# Designing a helical minibinder against Sulfitobacter MutT

How can a small helical protein grip a surface where greasy side chains lie among charges of both signs? This site on the DNA mismatch repair protein MutT from Sulfitobacter poses that problem across helices, strands and loops. Covering nonpolar atoms is generally favorable, but a polar group cut off from water needs a partner.

Target sequence: MAIERKGFHGAKLALFVGDKLAVILRDDKPNIPSPNHWDMPGGGREGCETPLECVLRETYEELNIHVDPAAVVWGKRFPYLDGDRWFFVAYVDEAVANTIRLGDEGQTWGLKSPEEYAGLPNNIVRFSDRLKMYLSGIDGDFFERPPAR

The starting design is a 94-residue minibinder: EEEKEKELEELLDDIAEEIFKDMKSSVKYTKRKNGGKITEETRKFFFEIYLDMIEDNLENLKKIMKDSKIESVIKKFFEFIEILVEFFEKVAKQ

A model of the two together, with the target as the first chain:
Amino acid sequence: MAIERKGFHGAKLALFVGDKLAVILRDDKPNIPSPNHWDMPGGGREGCETPLECVLRETYEELNIHVDPAAVVWGKRFPYLDGDRWFFVAYVDEAVANTIRLGDEGQTWGLKSPEEYAGLPNNIVRFSDRLKMYLSGIDGDFFERPPAR
Amino acid sequence: EEEKEKELEELLDDIAEEIFKDMKSSVKYTKRKNGGKITEETRKFFFEIYLDMIEDNLENLKKIMKDSKIESVIKKFFEFIEILVEFFEKVAKQ
Repeated sequence: MAIERKGFHGAKLALFVGDKLAVILRDDKPNIPSPNHWDMPGGGREGCETPLECVLRETYEELNIHVDPAAVVWGKRFPYLDGDRWFFVAYVDEAVANTIRLGDEGQTWGLKSPEEYAGLPNNIVRFSDRLKMYLSGIDGDFFERPPAR
Repeated sequence: EEEKEKELEELLDDIAEEIFKDMKSSVKYTKRKNGGKITEETRKFFFEIYLDMIEDNLENLKKIMKDSKIESVIKKFFEFIEILVEFFEKVAKQ
């Protein structure tokens, strides 16, 4: 039996609230990844979650947004030795901005167009690039959606 | 040990194969949408994406590997980078 990778490691979400991305400014701490950078909602796998379940849970925890799985229109798997990373795209109504509240982590949140995000000196270039794959029309990968309940 | 090193090399090859398959698919799809052609700007964009995936995998792997295995892993990633460069040089000539 070949050594199997550990399924997926984590997921990120490019969440369009209207025409702008909901993003989070990471804490400016030593010893964390990408300190003081504008991040997208998401995080590491917990339990037996699917990638979509993971990213939607993290989005709720970090921004207080309940994203319907049906609102997710694209996902792409990026292969890694220690587990795949998933990148999803979803759209929610502009009015959802009124419900956003920052969770326990991060300095603040913001709404930025894809161009504004890409222009930030402290963006996470990888996420800007992955979003651009979607915007350019590159096909995503199959992903499971949580059942309705 | 030697068996674990062989298994790691096979896993690295599997990851690279997936990355290169995706790379080829992305270029092919883009060419089909644009009359069989791809701009220099789009070619550089794809190069950056797939290079980032290779480099990020290397950095991630260095965090979990013992010093004795790092040299072979780095050599593997240089091989992957060579394949990436050769692919996009070929694309540039088309």

All structures and binding effects described here are computed, and none is measured. Each trial makes one change to the binder and is compared with the current lead, initially the starting design.

## Trial 1

What follows from changing I to S at position 49? In the binder's second helix, I49 rests against target D129 and M133.

Prediction: Computed binding goes down sharply. S49 only grazes those residues, and although binder L12 gains contact with target L81, the small polar serine probably leaves a nonpolar patch poorly covered.

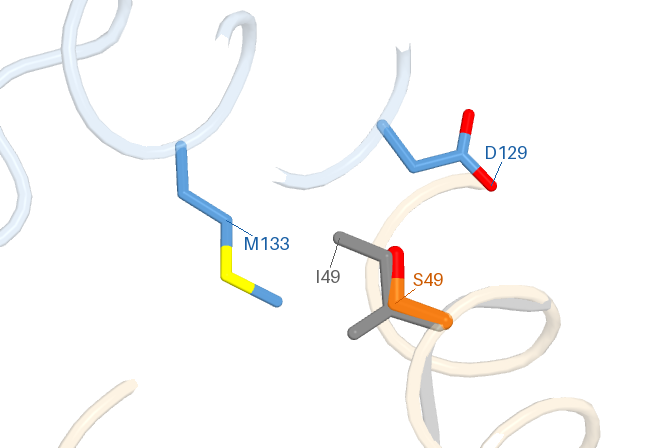
I to S at position 49 beside target D129 and M133, with the old side chain gray, the new one orange and target residues blue. Only one of the repeated predictions is pictured each time, with dashes for its possible hydrogen bonds; the text counts only contacts that most of the models share.

## Trial 2

Does D to Q at position 52 help or hurt? Binder D52, in the second helix, forms a salt bridge with target R126.

Prediction: It is expected to hurt. Q52 hydrogen-bonds to target D129 instead, and this neutral interaction seems a poor replacement for the charge pair.

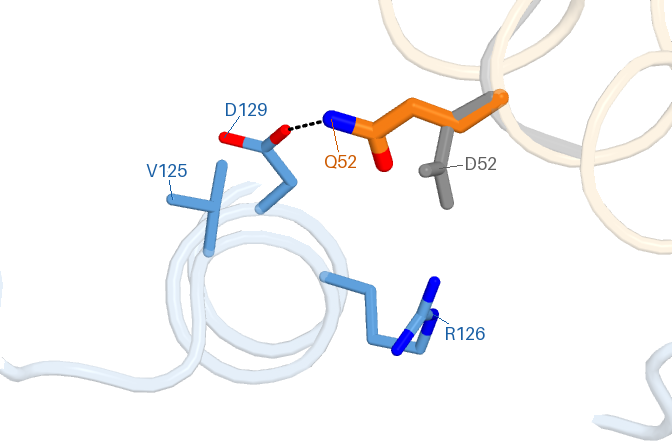
D to Q at position 52, with target V125, R126 and D129.

## Trial 3

How does E to V at position 18 fare? From the binder's first helix, E18 forms salt bridges with target R5 and R77 and touches P79.

Prediction: A large fall in computed binding follows. V18 keeps only the P79 contact. Losing the arginine pairings probably contributes, and new contacts from binder L12 to target L81 and binder L61 to target I3 do not compensate.

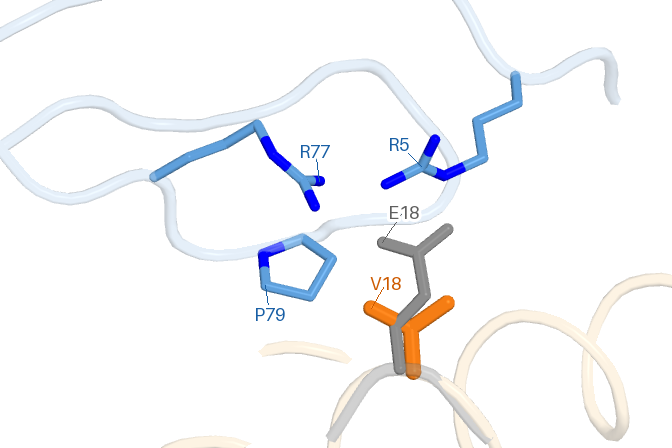
E to V at position 18, with target R5, R77 and P79.

## Trial 4

What about D to N at position 22? Binder D22, in the first helix, pairs with the charge of target K76.

Prediction: Computed binding goes down. N22 hydrogen-bonds to K76 and touches target I138, while the whole binder shifts. Binder D14 gains a salt bridge to target R77, but binder E18 loses its bridge to target R5. Both the lost charge and the rearrangement may contribute.

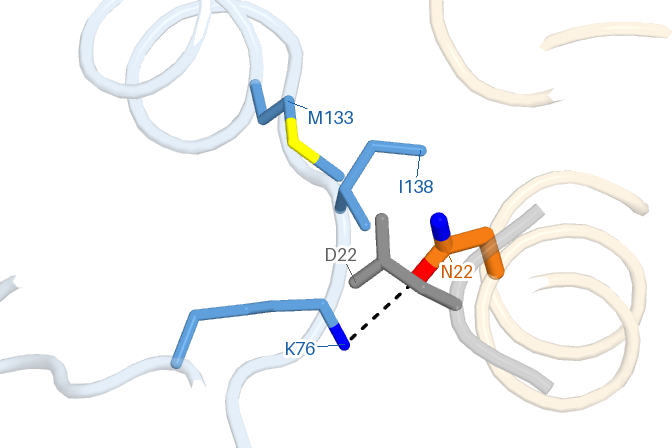
D to N at position 22, with target K76, M133 and I138 and the old binder laid onto the new pose.

## Trial 5

What happens with F to Y at position 45? The ring of F45, in the binder's second helix, lies against target D129, K132 and M133.

Prediction: The change is expected to hurt. Y45 keeps K132 and hydrogen-bonds to target S136, but leaves D129 and M133. Binder I15 also loses target R5. Satisfying the hydroxyl may draw the ring away from the methionine.

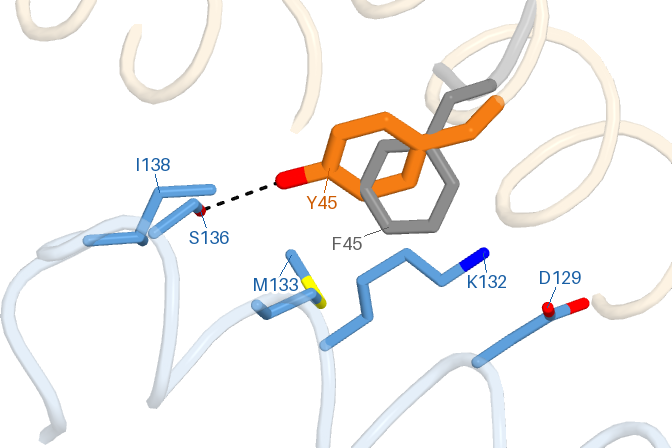
F to Y at position 45, with target D129, K132, M133, S136 and I138.

## Trial 6

How does S to D at position 26 fare? Binder S26, in the first helix, only brushes target M133 and I138.

Prediction: Computed binding goes up, and this design becomes the current lead. D26 takes over the salt bridge to target K76 from binder D22. Binder L61 and M65 gain contacts with target I3 and M1, respectively, while binder I15 loses target R5 and binder Y29 loses its hydrogen bond to the target G137 backbone. Position 26 may offer a better approach to the lysine, though the other adjustments could matter too.

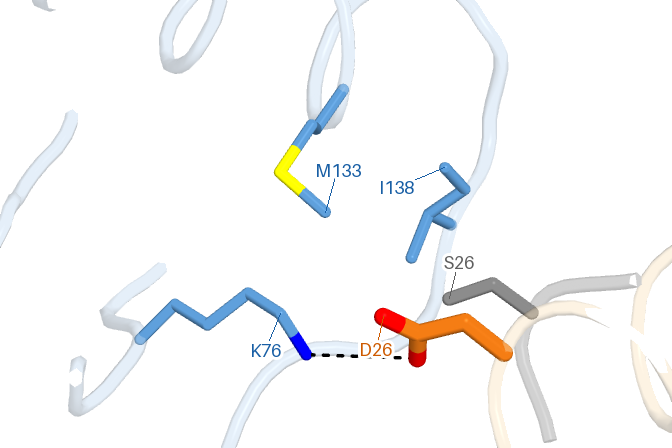
S to D at position 26, with target K76, M133 and I138.

## Trial 7

What does I to V at position 15 do? In the binder's first helix, I15 sits against the target loop residues P79, Y80 and L81.

Prediction: Computed binding holds about steady, so the current lead stays. V15 keeps those contacts and adds target R5, while binder I19 settles against P79. A slightly smaller branched side chain apparently covers this loop adequately.

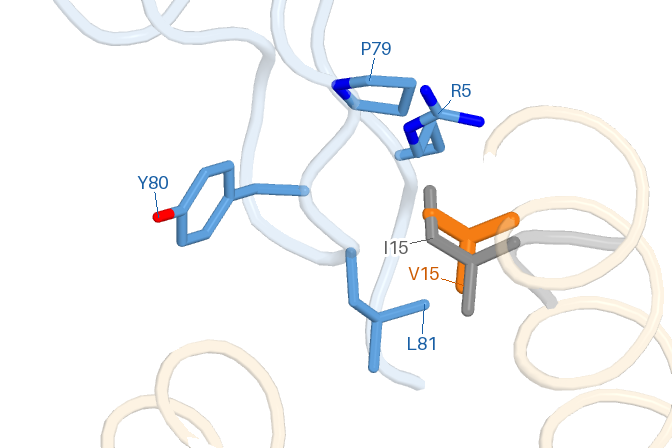
I to V at position 15, with target R5, P79, Y80 and L81.

## Trial 8

What follows from E to I at position 18? In the current lead, binder E18 bridges to target R5 and R77 and touches P79, but also lies near the like charge of target D84.

Prediction: Little change in binding is expected, and the current lead is kept. I18 retains only P79. New salt bridges, from binder D22 to target R77 and binder K33 to target D139, may offset the loss, as may relief of the D84 repulsion. Valine was tried on a different lead, so the comparison with it is imperfect.

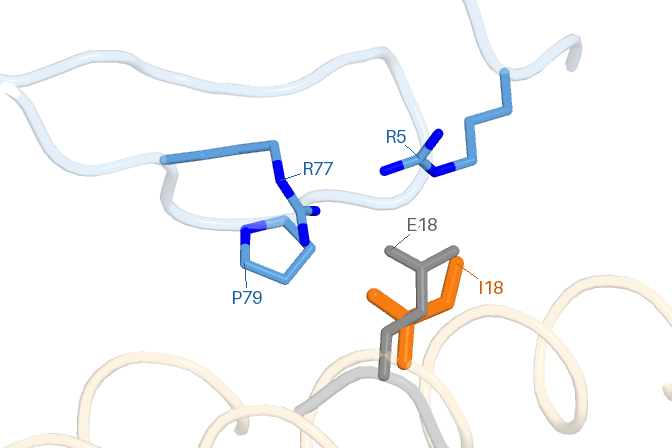
E to I at position 18, with target R5, R77 and P79.

## Trial 9

Does I to M at position 19 help or hurt? Binder I19, in the first helix, makes only glancing contact with target P79.

Prediction: It is expected to hurt. M19 is just as marginal against P79, and binder I15 regains target R5. The contacts do not explain the decline.

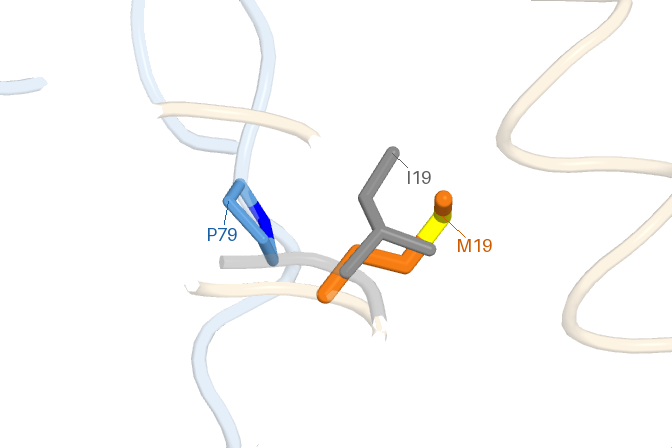
I to M at position 19, with target P79.

## Trial 10

What happens with E to K at position 18? Binder E18 touches target P79 and sits among the charges of target R5, R77 and D84.

Prediction: Computed binding goes down. K18 keeps P79 but cannot pair with the arginines, whose positive charge probably disfavors it. Binder D22 picks up target R77, as in trial 8, so that bridge alone does not ensure compensation.

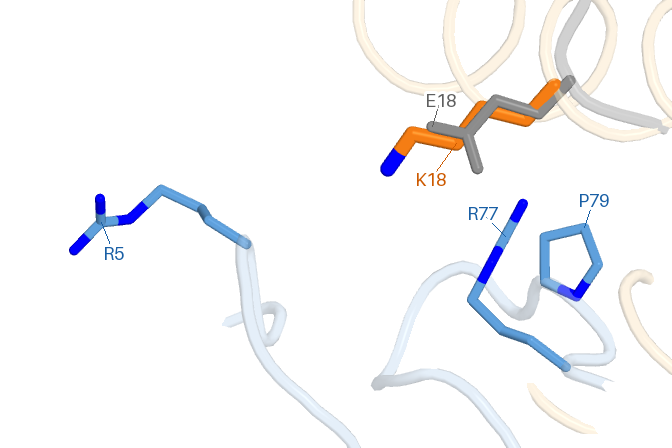
E to K at position 18, with target R5, R77 and P79.

## Trial 11

How does F to I at position 45 fare? Binder F45 spans target D129, K132 and M133.

Prediction: Computed binding is essentially unchanged, leaving the current lead in place. I45 touches only M133. Elsewhere, binder D22 and K33 form salt bridges to target R77 and D139, and binder T42 meets target I138. Since tyrosine lost M133 and isoleucine keeps it, covering the methionine may matter more than having a ring, although the gains elsewhere blur this inference.

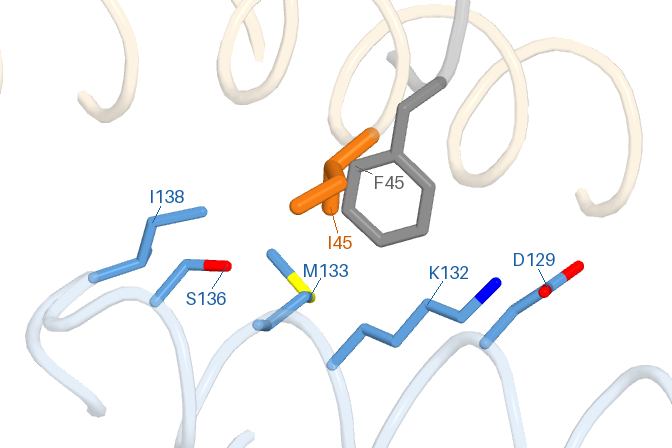
F to I at position 45, with target D129, K132, M133, S136 and I138.

## Trial 12

What about E to L at position 18? Binder E18 pairs with target R5 and R77, beside P79 and near D84.

Prediction: This change is expected to hurt. L18 holds only P79, and no replacement salt bridge appears. Among the substitutions here, only isoleucine breaks even, perhaps because only it comes with new bridges to both target R77 and D139.

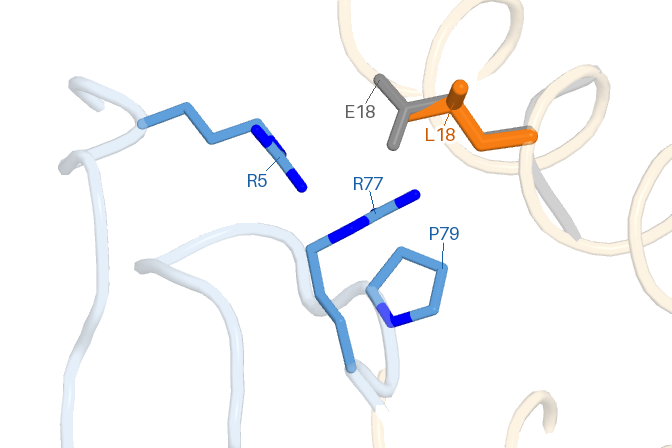
E to L at position 18, with target R5, R77 and P79.

## Trial 13

What does N to Q at position 57 do? In the binder's second helix, N57 hydrogen-bonds to the backbone of target P79 and L81 and lies against Y80.

Prediction: Computed binding drops steeply. Q57 keeps P79 and Y80 but loses the L81 bond. Binder D52 also loses target R126 and ends up near the like charge of target D129. The extra methylene probably spoils a close fit to the backbone and disturbs neighboring contacts.

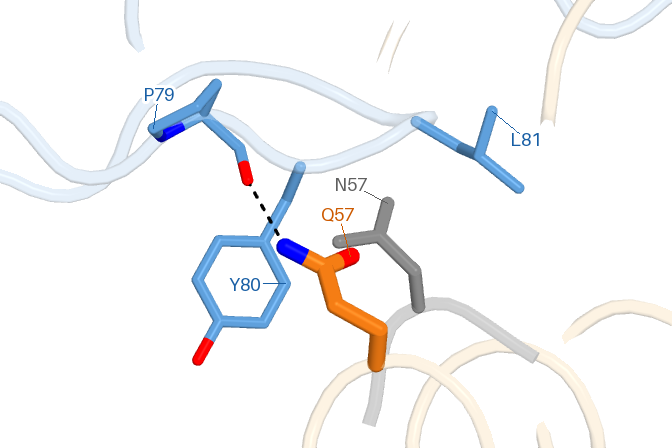
N to Q at position 57, with target P79, Y80 and L81.

## Trial 14

What follows from D to E at position 52? Binder D52 forms a salt bridge with target R126.

Prediction: The change is expected to hurt badly. E52 loses that bridge and lies near the negative target D129. Binder D56 no longer rests against R126, and contacts with target I3 and M1 weaken. Both glutamate and glutamine end up by D129, suggesting that aspartate's short reach matters as well as its charge.

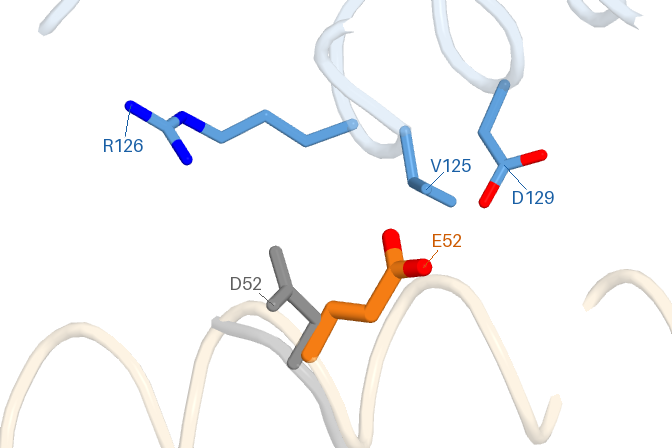
D to E at position 52, with target V125, R126 and D129.

## Trial 15

Does N to E at position 60 help or hurt? Binder N60, in the second helix, just skims target Y80, D82 and R85.

Prediction: Computed binding goes down a long way. E60 lies close to D82 without bridging to R85, so repulsion is the likely cause. Binder L61 and M65 also lose their contacts with target I3 and M1.

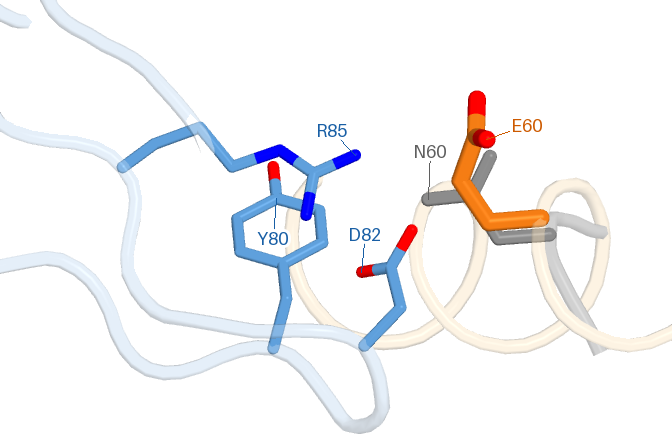
N to E at position 60, with target Y80, D82 and R85.

## Trial 16

What happens with M to L at position 53? In the binder's second helix, M53 lies against target F78 and P79.

Prediction: The change is expected to help, and it joins D26 in the current lead. L53 contacts target F78 and Y80, while binder I19 meets target P79 and binder D22 bridges to target R77. Branched, less flexible leucine may fit the aromatic surface better.

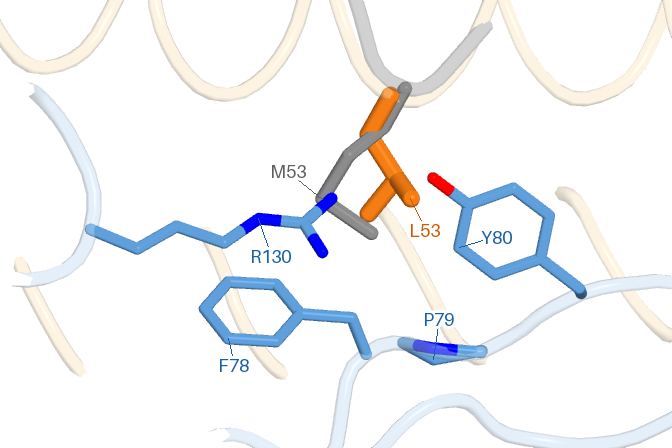
M to L at position 53, with target F78, P79, Y80 and R130.

## Trial 17

How does T to F at position 30 fare? Binder T30, in the first helix, is barely in reach of target I138.

Prediction: Computed binding stays roughly level, and the change is not kept. F30 only grazes target S136 and I138, while binder D26 gains contact with I138. The ring seems to find little surface to cover.

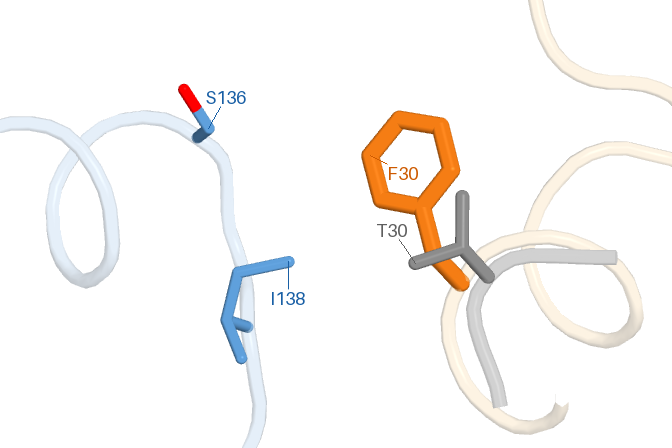
T to F at position 30, with target S136 and I138.

## The resulting design and what the target wants

The best design comes from trial 16 and carries S to D at position 26 and M to L at position 53. Its interface is confidently modelled, and its predicted binding is far better than that of the starting design.

Final sequence: EEEKEKELEELLDDIAEEIFKDMKSDVKYTKRKNGGKITEETRKFFFEIYLDLIEDNLENLKKIMKDSKIESVIKKFFEFIEILVEFFEKVAKQ

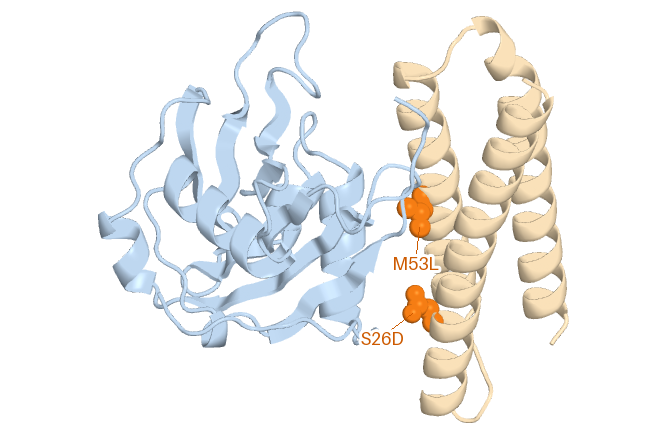
The whole final complex, with the target pale blue, the binder pale orange and the side chains that differ from the start as orange spheres.

The predictions favor nonpolar side chains over the target's greasy patches: leucine at binder position 53 against target F78 and Y80, isoleucine at 49 and phenylalanine or isoleucine at 45 against target M133, and isoleucine or valine at 15 against the target loop from P79 to L81.

Around these, they favor well-placed polar groups. Binder D26 meets target K76, binder E18 meets target R5 and R77, and binder D22 also meets R77. Binder D52 pairs with target R126, as does the untested D56, and binder N57 fits the target loop's backbone.

The predictions argue against lengthening binder residues 52 or 57, putting an acid at 60 beside target D82, or using serine at 49, tyrosine at 45 or methionine at 19. Removing the acid at 18 or 22 brings no computed gain and usually a loss. This target appears to need side chains matched in reach as well as in charge.